# Varying a nanobody against a ribonuclease P protein

The target is the protein component of ribonuclease P, the enzyme that trims the 5′ leader from precursor tRNA, from an unclassified member of the Elusimicrobiota. The binding site spans helices, strands and loops, and mixes hydrophobic side chains with charged ones.

Target sequence: MKEFAFPRASRLRLKKDFEAVFEAGRKTATSSLVAWHDPGGEKERKLGLMVSKKIGGAVERNRLKRLLREAFRLSKRELKEGTRLIIYPKAGCAVKNLAQARAALEDLRRKARLNNDGK

The binder is a nanobody (VHH) of 121 residues, numbered sequentially along the chain rather than by an antibody scheme.

Starting sequence: QVQLQESGGGLVQPGSSLRLSCAASGFNFENFAMAWVRQAPGKGPEWVSSIEQVDNEKWYATSVKGRFSISRDNPSKTLYLQMNSLRPEDSAVYYCARILIIDDRIRLTYRGQGTQVTVSS

This is the structural model for those sequences.
């Protein structure tokens, strides 16, 4: 089965956007993740990743990035519309597969009160 | 308005110690990674040390590792550089900087005016 690329529109990429989320956003920590988040100003939910060298070598870091991006893509509609999210996996983060990545994001959304409740 | 004000520089003899301070204001200090950058006369800027905002993970240039120690105090919005066993080649203007660490790259967002450190007999 062919792996789909993470959509460019869902990536937080610009220096100014990272600065804005860090400056004005809220910080939330779970057992596995630290995140900064704000409501943004656009409709698209966006993800930025900061993966420390403490996680491992380039292969291990890229695998974790792929897992978190895929988990974000699969659960994007559960996130409040427009949310910009920067995730920093903690040292010792135990996420090794997609199910664990999805559970880690669910924990984060719940603790940060970022669930899209339908209205 | 982001402001970074360095202090603690001076003229000292080789082998001495100095502690630099950087008072930060105008931004959410605890949410940003921070760094020290130095520039000697006629040279380009040289990264010295960084500290990130989650676990206070620290990095040092090879030239200062084991001699310099970076730290931060989020309640007082202050960044520090403890410099031990100073050498003449450490002479430079030392700048406090707010940075982003993205994809293992350091990107400078703001820099202070600097404090002069001179190590001479």
């Amino acid at each position: 089965m062919k792996e789909f690329a993470f959509p460019r529109a869902s990536r937080l990429r610009l220096k100014k956007d990272f600065e804005a989320v860090f400056e004005a956003g809220r910080k939330t920590a779970t057992s596995s993740l630290v995140a900064w988040h704000d409501p943004g100003g656009e409709k698209e939910r966006k993800l930025g990743l900061m993966v420390s060298k403490k996680i491992g070598g380039a292969v291990e870091r890229n695998r974790l990035k792929r897992l978190l991006r895929e988990a974000f893509r699969l659960s994007k509609r559960e996130l409040k519309e427009g949310t910009r999210l920067i995730i920093y996996p903690k040292a010792g983060c135990a996420v090794k597969n997609l199910a664990q990545a999805r559970a880690a994001l669910e924990d984060l959304r719940r603790k940060a009160r970022l669930n899209n409740d339908g209205k | 308005q982001v402001q970074l004000q360095e202090s603690g520089g001076g003229l000292v003899q080789p082998g001495s110690s100095l502690r630099l301070s950087c008072a930060a204001s105008g931004f959410n200090f605890e949410n940003f990674a921070m760094a020290w950058v130095r520039q000697a006369p006629g040279k380009g800027p040289e990264w010295v040390s960084s500290i990130e905002q989650v676990d206070n993970e620290k990095w040092y240039a090879t030239s200062v590792k084991g001699r310099f120690s970076i730290s931060r105090d989020n309640p007082s919005k202050t960044l520090y550089l403890q410099m031990n066993s100073l050498r003449p080649e450490d002479s430079a203007v030392y700048y406090c900087a707010r940075i982003l660490i993205i994809d293992d790259r350091i990107r400078l967002t703001y820099r202070g005016q600097g404090t002069q450190v001179t190590v001479s007999s």

All structures and binding effects described here are computed predictions, not measurements. Each trial mutates the incumbent, the best design so far, and is judged against it.

## Trial 1: R107H

R107H is expected to strengthen the complex with the target. In the binder's CDR3, R107 has no steady partner, while H107 just grazes target K15. So faint a contact explains little, but removing a positive charge near a lysine may ease repulsion. The variant becomes the incumbent.

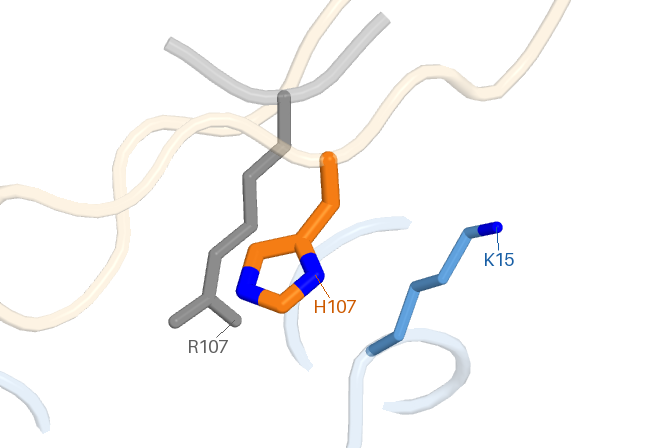
R107H beside target K15, with the old side chain in gray, the new one in orange and the target in blue. Here and below, any dashes link polar atoms that lie close in one sampled model; only those that persist from model to model count as bonds in the text.

## Trial 2: D55G

With D55G applied, predicted binding is reduced. In CDR2, D55 lies against target Y88 and hydrogen bonds to it, whereas glycine makes no lasting contact. Binder V54 also loses target W36. A side chain that reaches the tyrosine probably helps to seat this loop, and the incumbent stays.

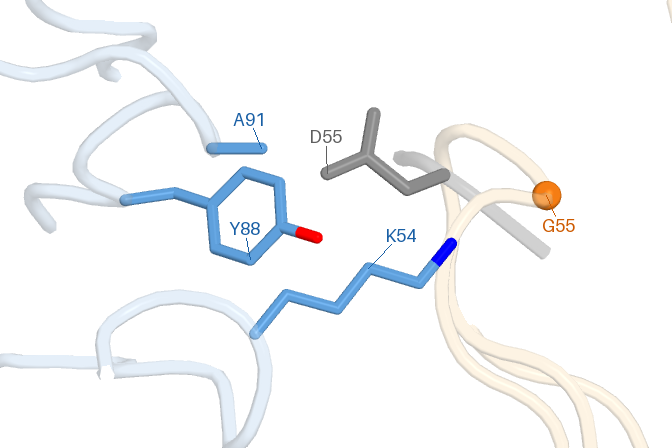
D55G with target K54, Y88 and A91.

## Trial 3: V54L

For V54L, the computed call is far worse. In CDR2, V54 rests on target W36 and Y88. Leucine keeps these partners and adds target V34, so the contacts do not explain the result. The longer side chain may fit awkwardly in a space suited to valine. The mutation is dropped.

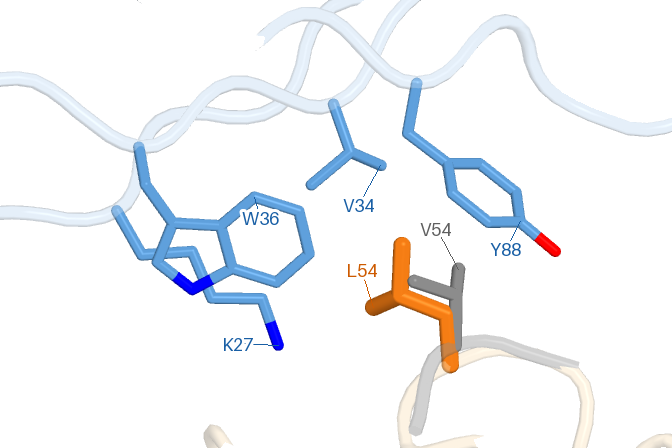
V54L with target K27, V34, W36 and Y88.

## Trial 4: N31S

Put simply, N31S is predicted to leave the binder sticking about as tightly as before. Like asparagine, serine at this CDR1 position touches target F22 and hydrogen bonds to its backbone. It adds a hydrogen bond to target W36, but binder D55 loses its bond to target Y88, among other changes. Gains and losses seem to cancel, and the incumbent keeps N31.

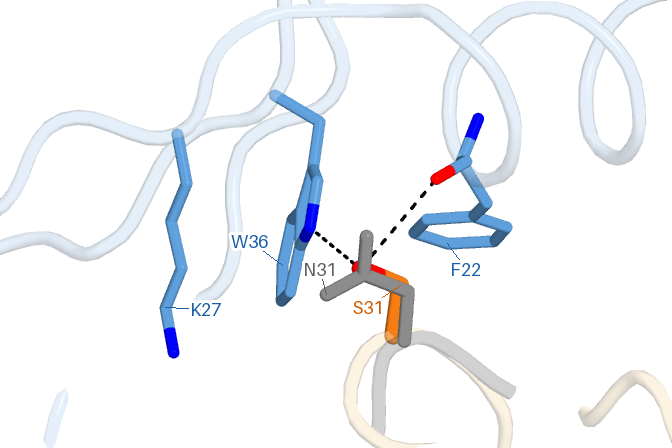
N31S with target F22, K27 and W36.

## Trial 5: F32D

F32D is expected to weaken the complex greatly. The ring of F32, in CDR1, lies across target E19, F22 and E23, while aspartate only brushes F22. The likely cost is twofold: hydrophobic surface is lost, and a negative charge arrives near glutamates. The incumbent stands.

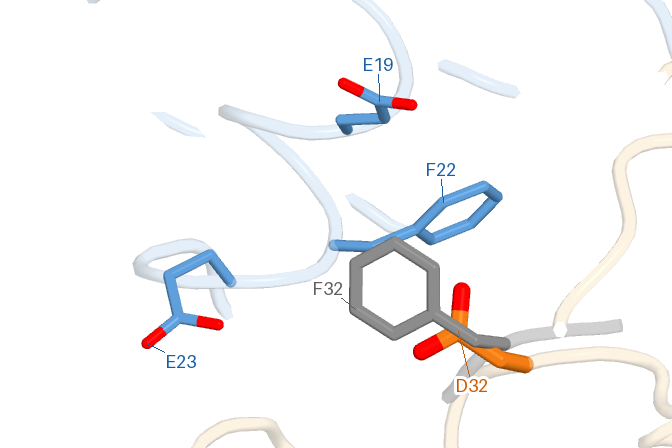
F32D with target E19, F22 and E23.

## Trial 6: L100H

With L100H applied, modelled binding is sharply reduced. In CDR3, L100 nestles among target K15, F18, E19 and F22. Histidine retains only E19 and F22, and the binder shifts on the target. A flat, polar ring seems a poor substitute for an aliphatic chain against these phenylalanines. Leucine is kept.

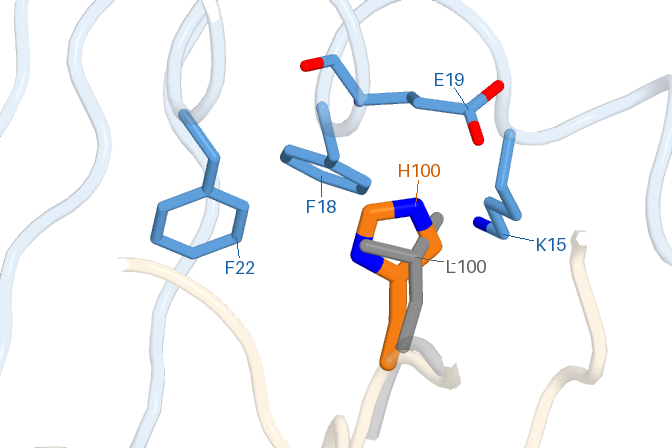
L100H with target K15, F18, E19 and F22, the old binder laid onto the new pose.

## Trial 7: I102G

For I102G, the predicted call is far worse. In CDR3, I102 leans on target F18. The glycine variant cannot be placed reliably on the target, so its contacts are unknown. Lost hydrophobic contact and a more flexible loop could both contribute. The incumbent is unchanged.

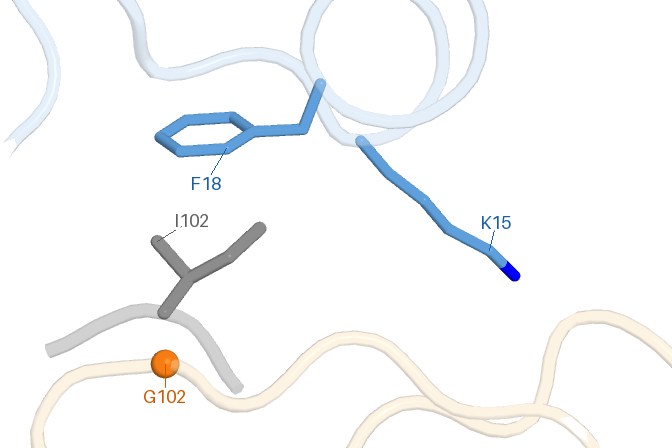
I102G with target K15 and F18, the variant laid onto the earlier design's pose.

## Trial 8: R98Y

In short, R98Y is predicted to make the binder stick less tightly. At the base of CDR3, R98 forms salt bridges with target E19 and E23, while tyrosine offers a hydrogen bond to E19. Binder F32 also loses target E23, and binder V54 loses target W36, suggesting that the bulky ring disturbs the wider fit. The mutation is set aside.

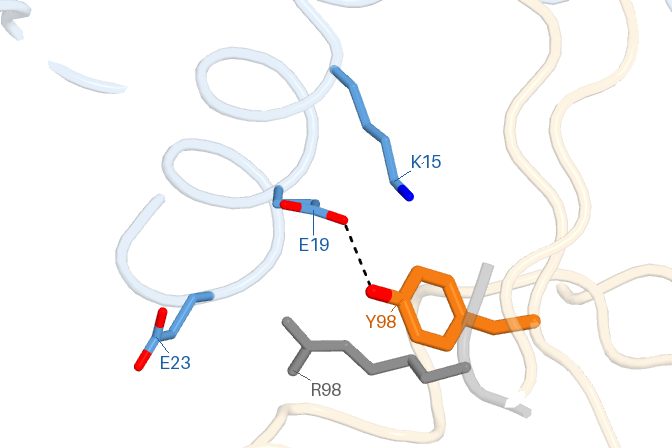
R98Y with target K15, E19 and E23.

## Trial 9: D55E and R98H

Together, D55E and R98H are expected to strengthen the complex. Binder E55 preserves aspartate's contact and hydrogen bond with target Y88 and, being a methylene longer, also bonds to the backbone of target A91. Binder H98 gives up arginine's salt bridges and simply rests against target E19, while binder N28 gains hydrogen bonds to target E23.

Neither mutation is tested alone, so the credit belongs to the pair, though the salt bridges appear dispensable in this setting. Both mutations pass into the new incumbent.

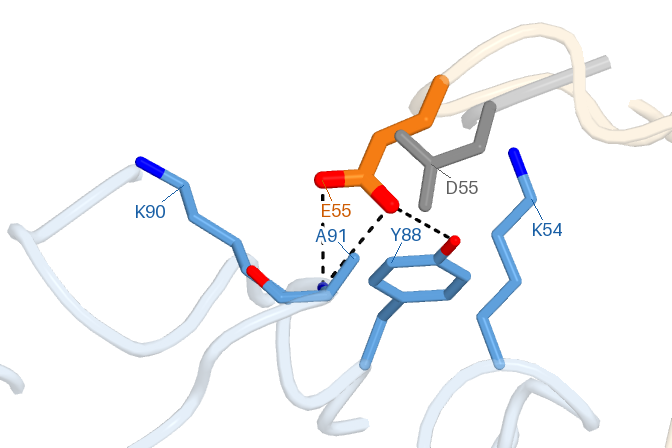
D55E with target K54, Y88, K90 and A91.

## Trial 10: N28E

With N28E applied, predicted binding is greatly reduced. In CDR1, N28 hydrogen bonds to both the backbone and the side chain of target E23. Glutamate stays in contact and keeps the bond made by its own backbone, but loses the others and brings like charges together. Repulsion in place of hydrogen bonding is the probable cause. The incumbent keeps N28.

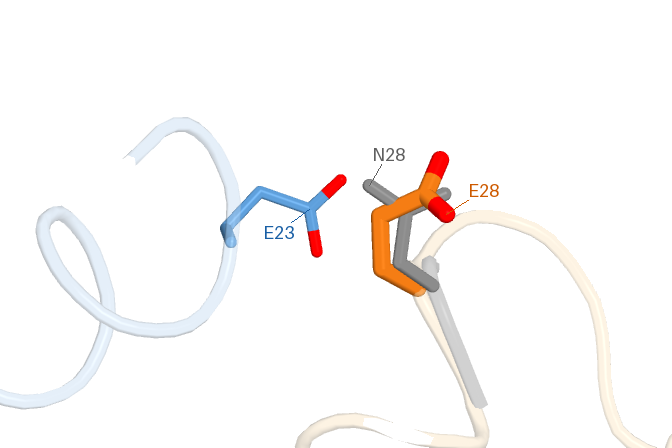
N28E beside target E23.

## Trial 11: D104P

For D104P, the computed call is worse. In CDR3, D104 forms salt bridges with target R61 and K65, whereas proline finds no steady partner. Binder D103 also loses its main-chain hydrogen bond to target L49. The missing charge probably matters, and proline may distort the loop as well. Aspartate is retained.

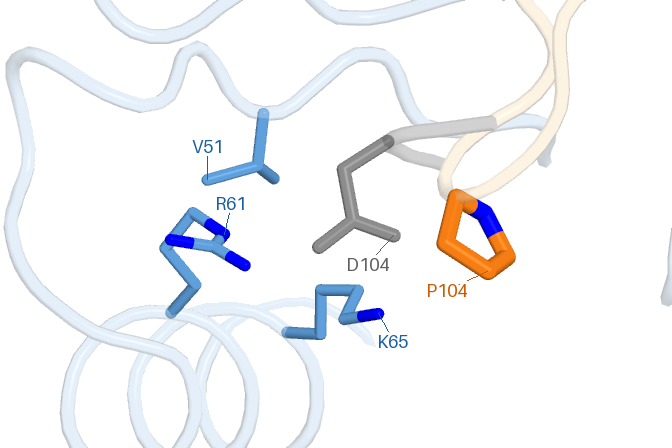
D104P with target V51, R61 and K65.

## Trial 12: E52L

Put simply, E52L is predicted to make the binder stick more tightly. In CDR2, E52 touches and hydrogen bonds to target Y88, while leucine settles against target M50. The tyrosine gains a hydrogen bond from binder E57 instead, and binder E55 reaches target K90. A nonpolar side chain plausibly suits the methionine and avoids the cost of stripping water from a carboxylate. This variant becomes the incumbent.

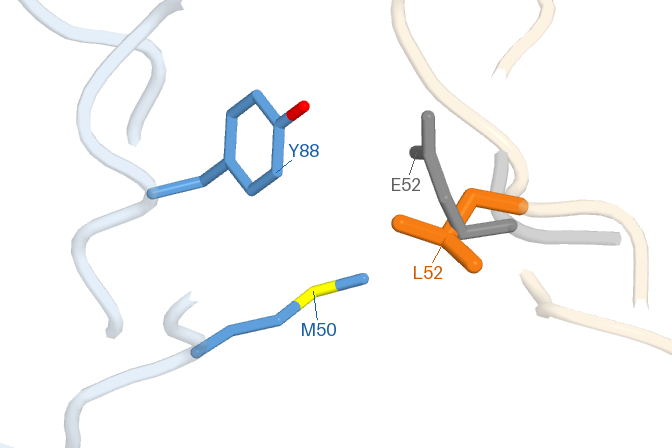
E52L with target M50 and Y88.

## Trial 13: L100R

L100R is expected to weaken the complex severely. Binder L100 contacts target K15, F18, E19 and F22, but arginine holds only K15 and F18. Binder L52 and Q53 also lose target M50. As with histidine, a polar group appears ill suited to this largely hydrophobic spot, and the nearby lysine may repel it. The incumbent stands.

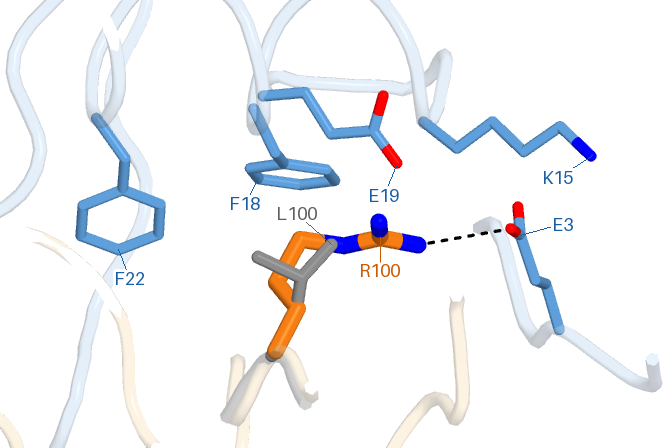
L100R with target E3, K15, F18, E19 and F22.

## Trial 14: E55K and H98N

With E55K and H98N applied, modelled binding is reduced. Binder E55 engages target Y88, K90 and A91, and binder H98 touches target E19, but neither replacement makes a stable contact. Lysine may be repelled by target K90, and asparagine may be too small to replace the ring, although the effects cannot be separated. Neither mutation is kept.

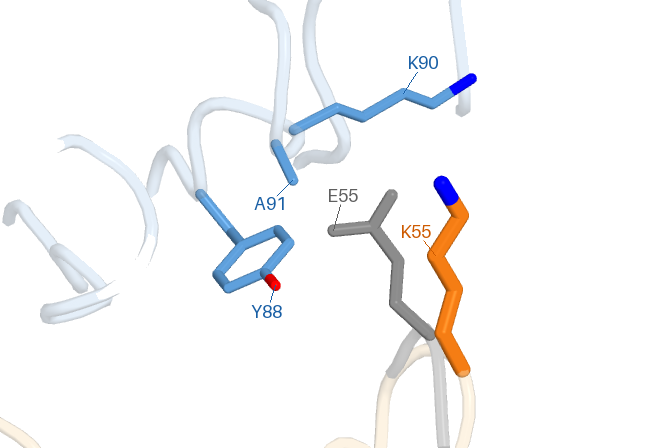
E55K with target Y88, K90 and A91.

## Trial 15: I102T and D104G

For I102T with D104G, the predicted call is worse. Binder T102 keeps isoleucine's contact with target F18 but not with K15, and binder G104 forfeits the salt bridges to target R61 and K65. Either loss could be responsible, in keeping with the earlier single mutations at these positions. The incumbent stays.

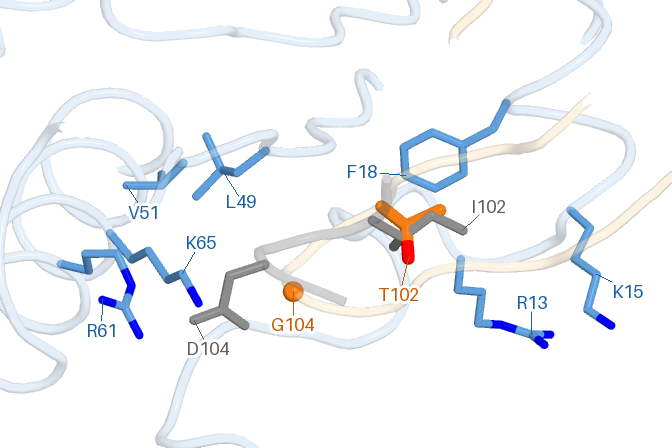
I102T and D104G with target residues including K15, F18, R61 and K65.

## Trial 16: H107Y and L108I

In short, H107Y and L108I are predicted to leave the binder sticking much as before. Binder Y107 lies against target K15, as histidine does in the incumbent, and neither leucine nor isoleucine at binder position 108 has a steady target partner. An uncharged ring of either kind may serve at 107. The pair is not carried forward.

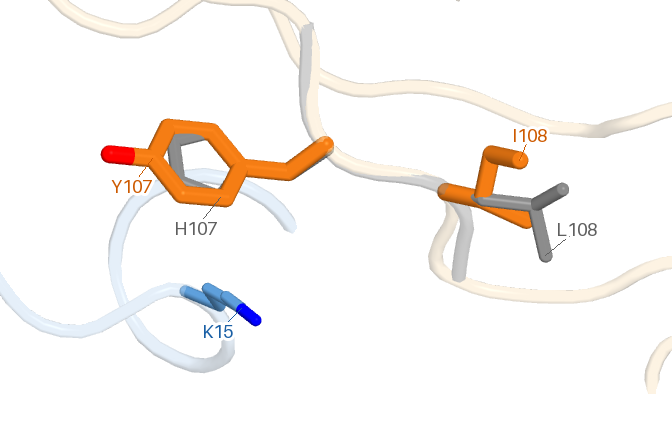
H107Y and L108I with target K15.

## The final design: E52L, D55E, R98H and R107H

The best design overall is the incumbent from trial 12. It is predicted to bind far better than the starting design, and its interface is modelled with confidence.

Final sequence: QVQLQESGGGLVQPGSSLRLSCAASGFNFENFAMAWVRQAPGKGPEWVSSILQVENEKWYATSVKGRFSISRDNPSKTLYLQMNSLRPEDSAVYYCAHILIIDDRIHLTYRGQGTQVTVSS

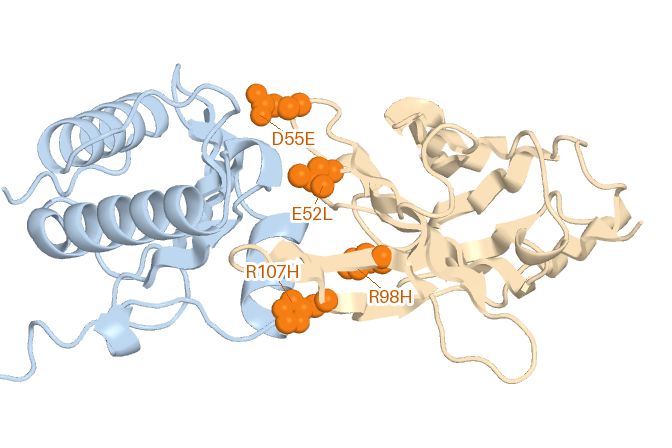
The final complex, with the target in pale blue, the binder in pale orange and the side chains changed by E52L, D55E, R98H and R107H as orange spheres.

## What this target wants from a binder

On the helical face around target F18 and F22, the predictions favor hydrophobic binder side chains: aromatic F32 and aliphatic L100 and I102. Around them they favor largely uncharged polar residues, with binder N28 bonding to target E23, binder H98 and Y110 against target E19, and a ring at binder position 107 beside target K15. Binder position 31 accepts asparagine or serine.

On the target's strands, the predictions favor binder L52 against target M50 and a compact V54 against target V34, W36 and Y88. An acid at binder position 55 suits target Y88, although glutamate is ranked above aspartate only in company with binder H98. Toward the target's basic R61, K65 and R69, the preferred design presents acidic D103 and D104, with the D103 main chain also bonding to target L49 and V51.

The predictions disfavor acids at binder positions 28 and 32, polar or charged residues at 100, extra length at 54 and tyrosine at 98. They also count against glycine at 55 or 102 and against removing the acid at 104. Charge is best matched locally, since a carboxylate that suits the target's basic patch is expected to be costly beside its glutamates.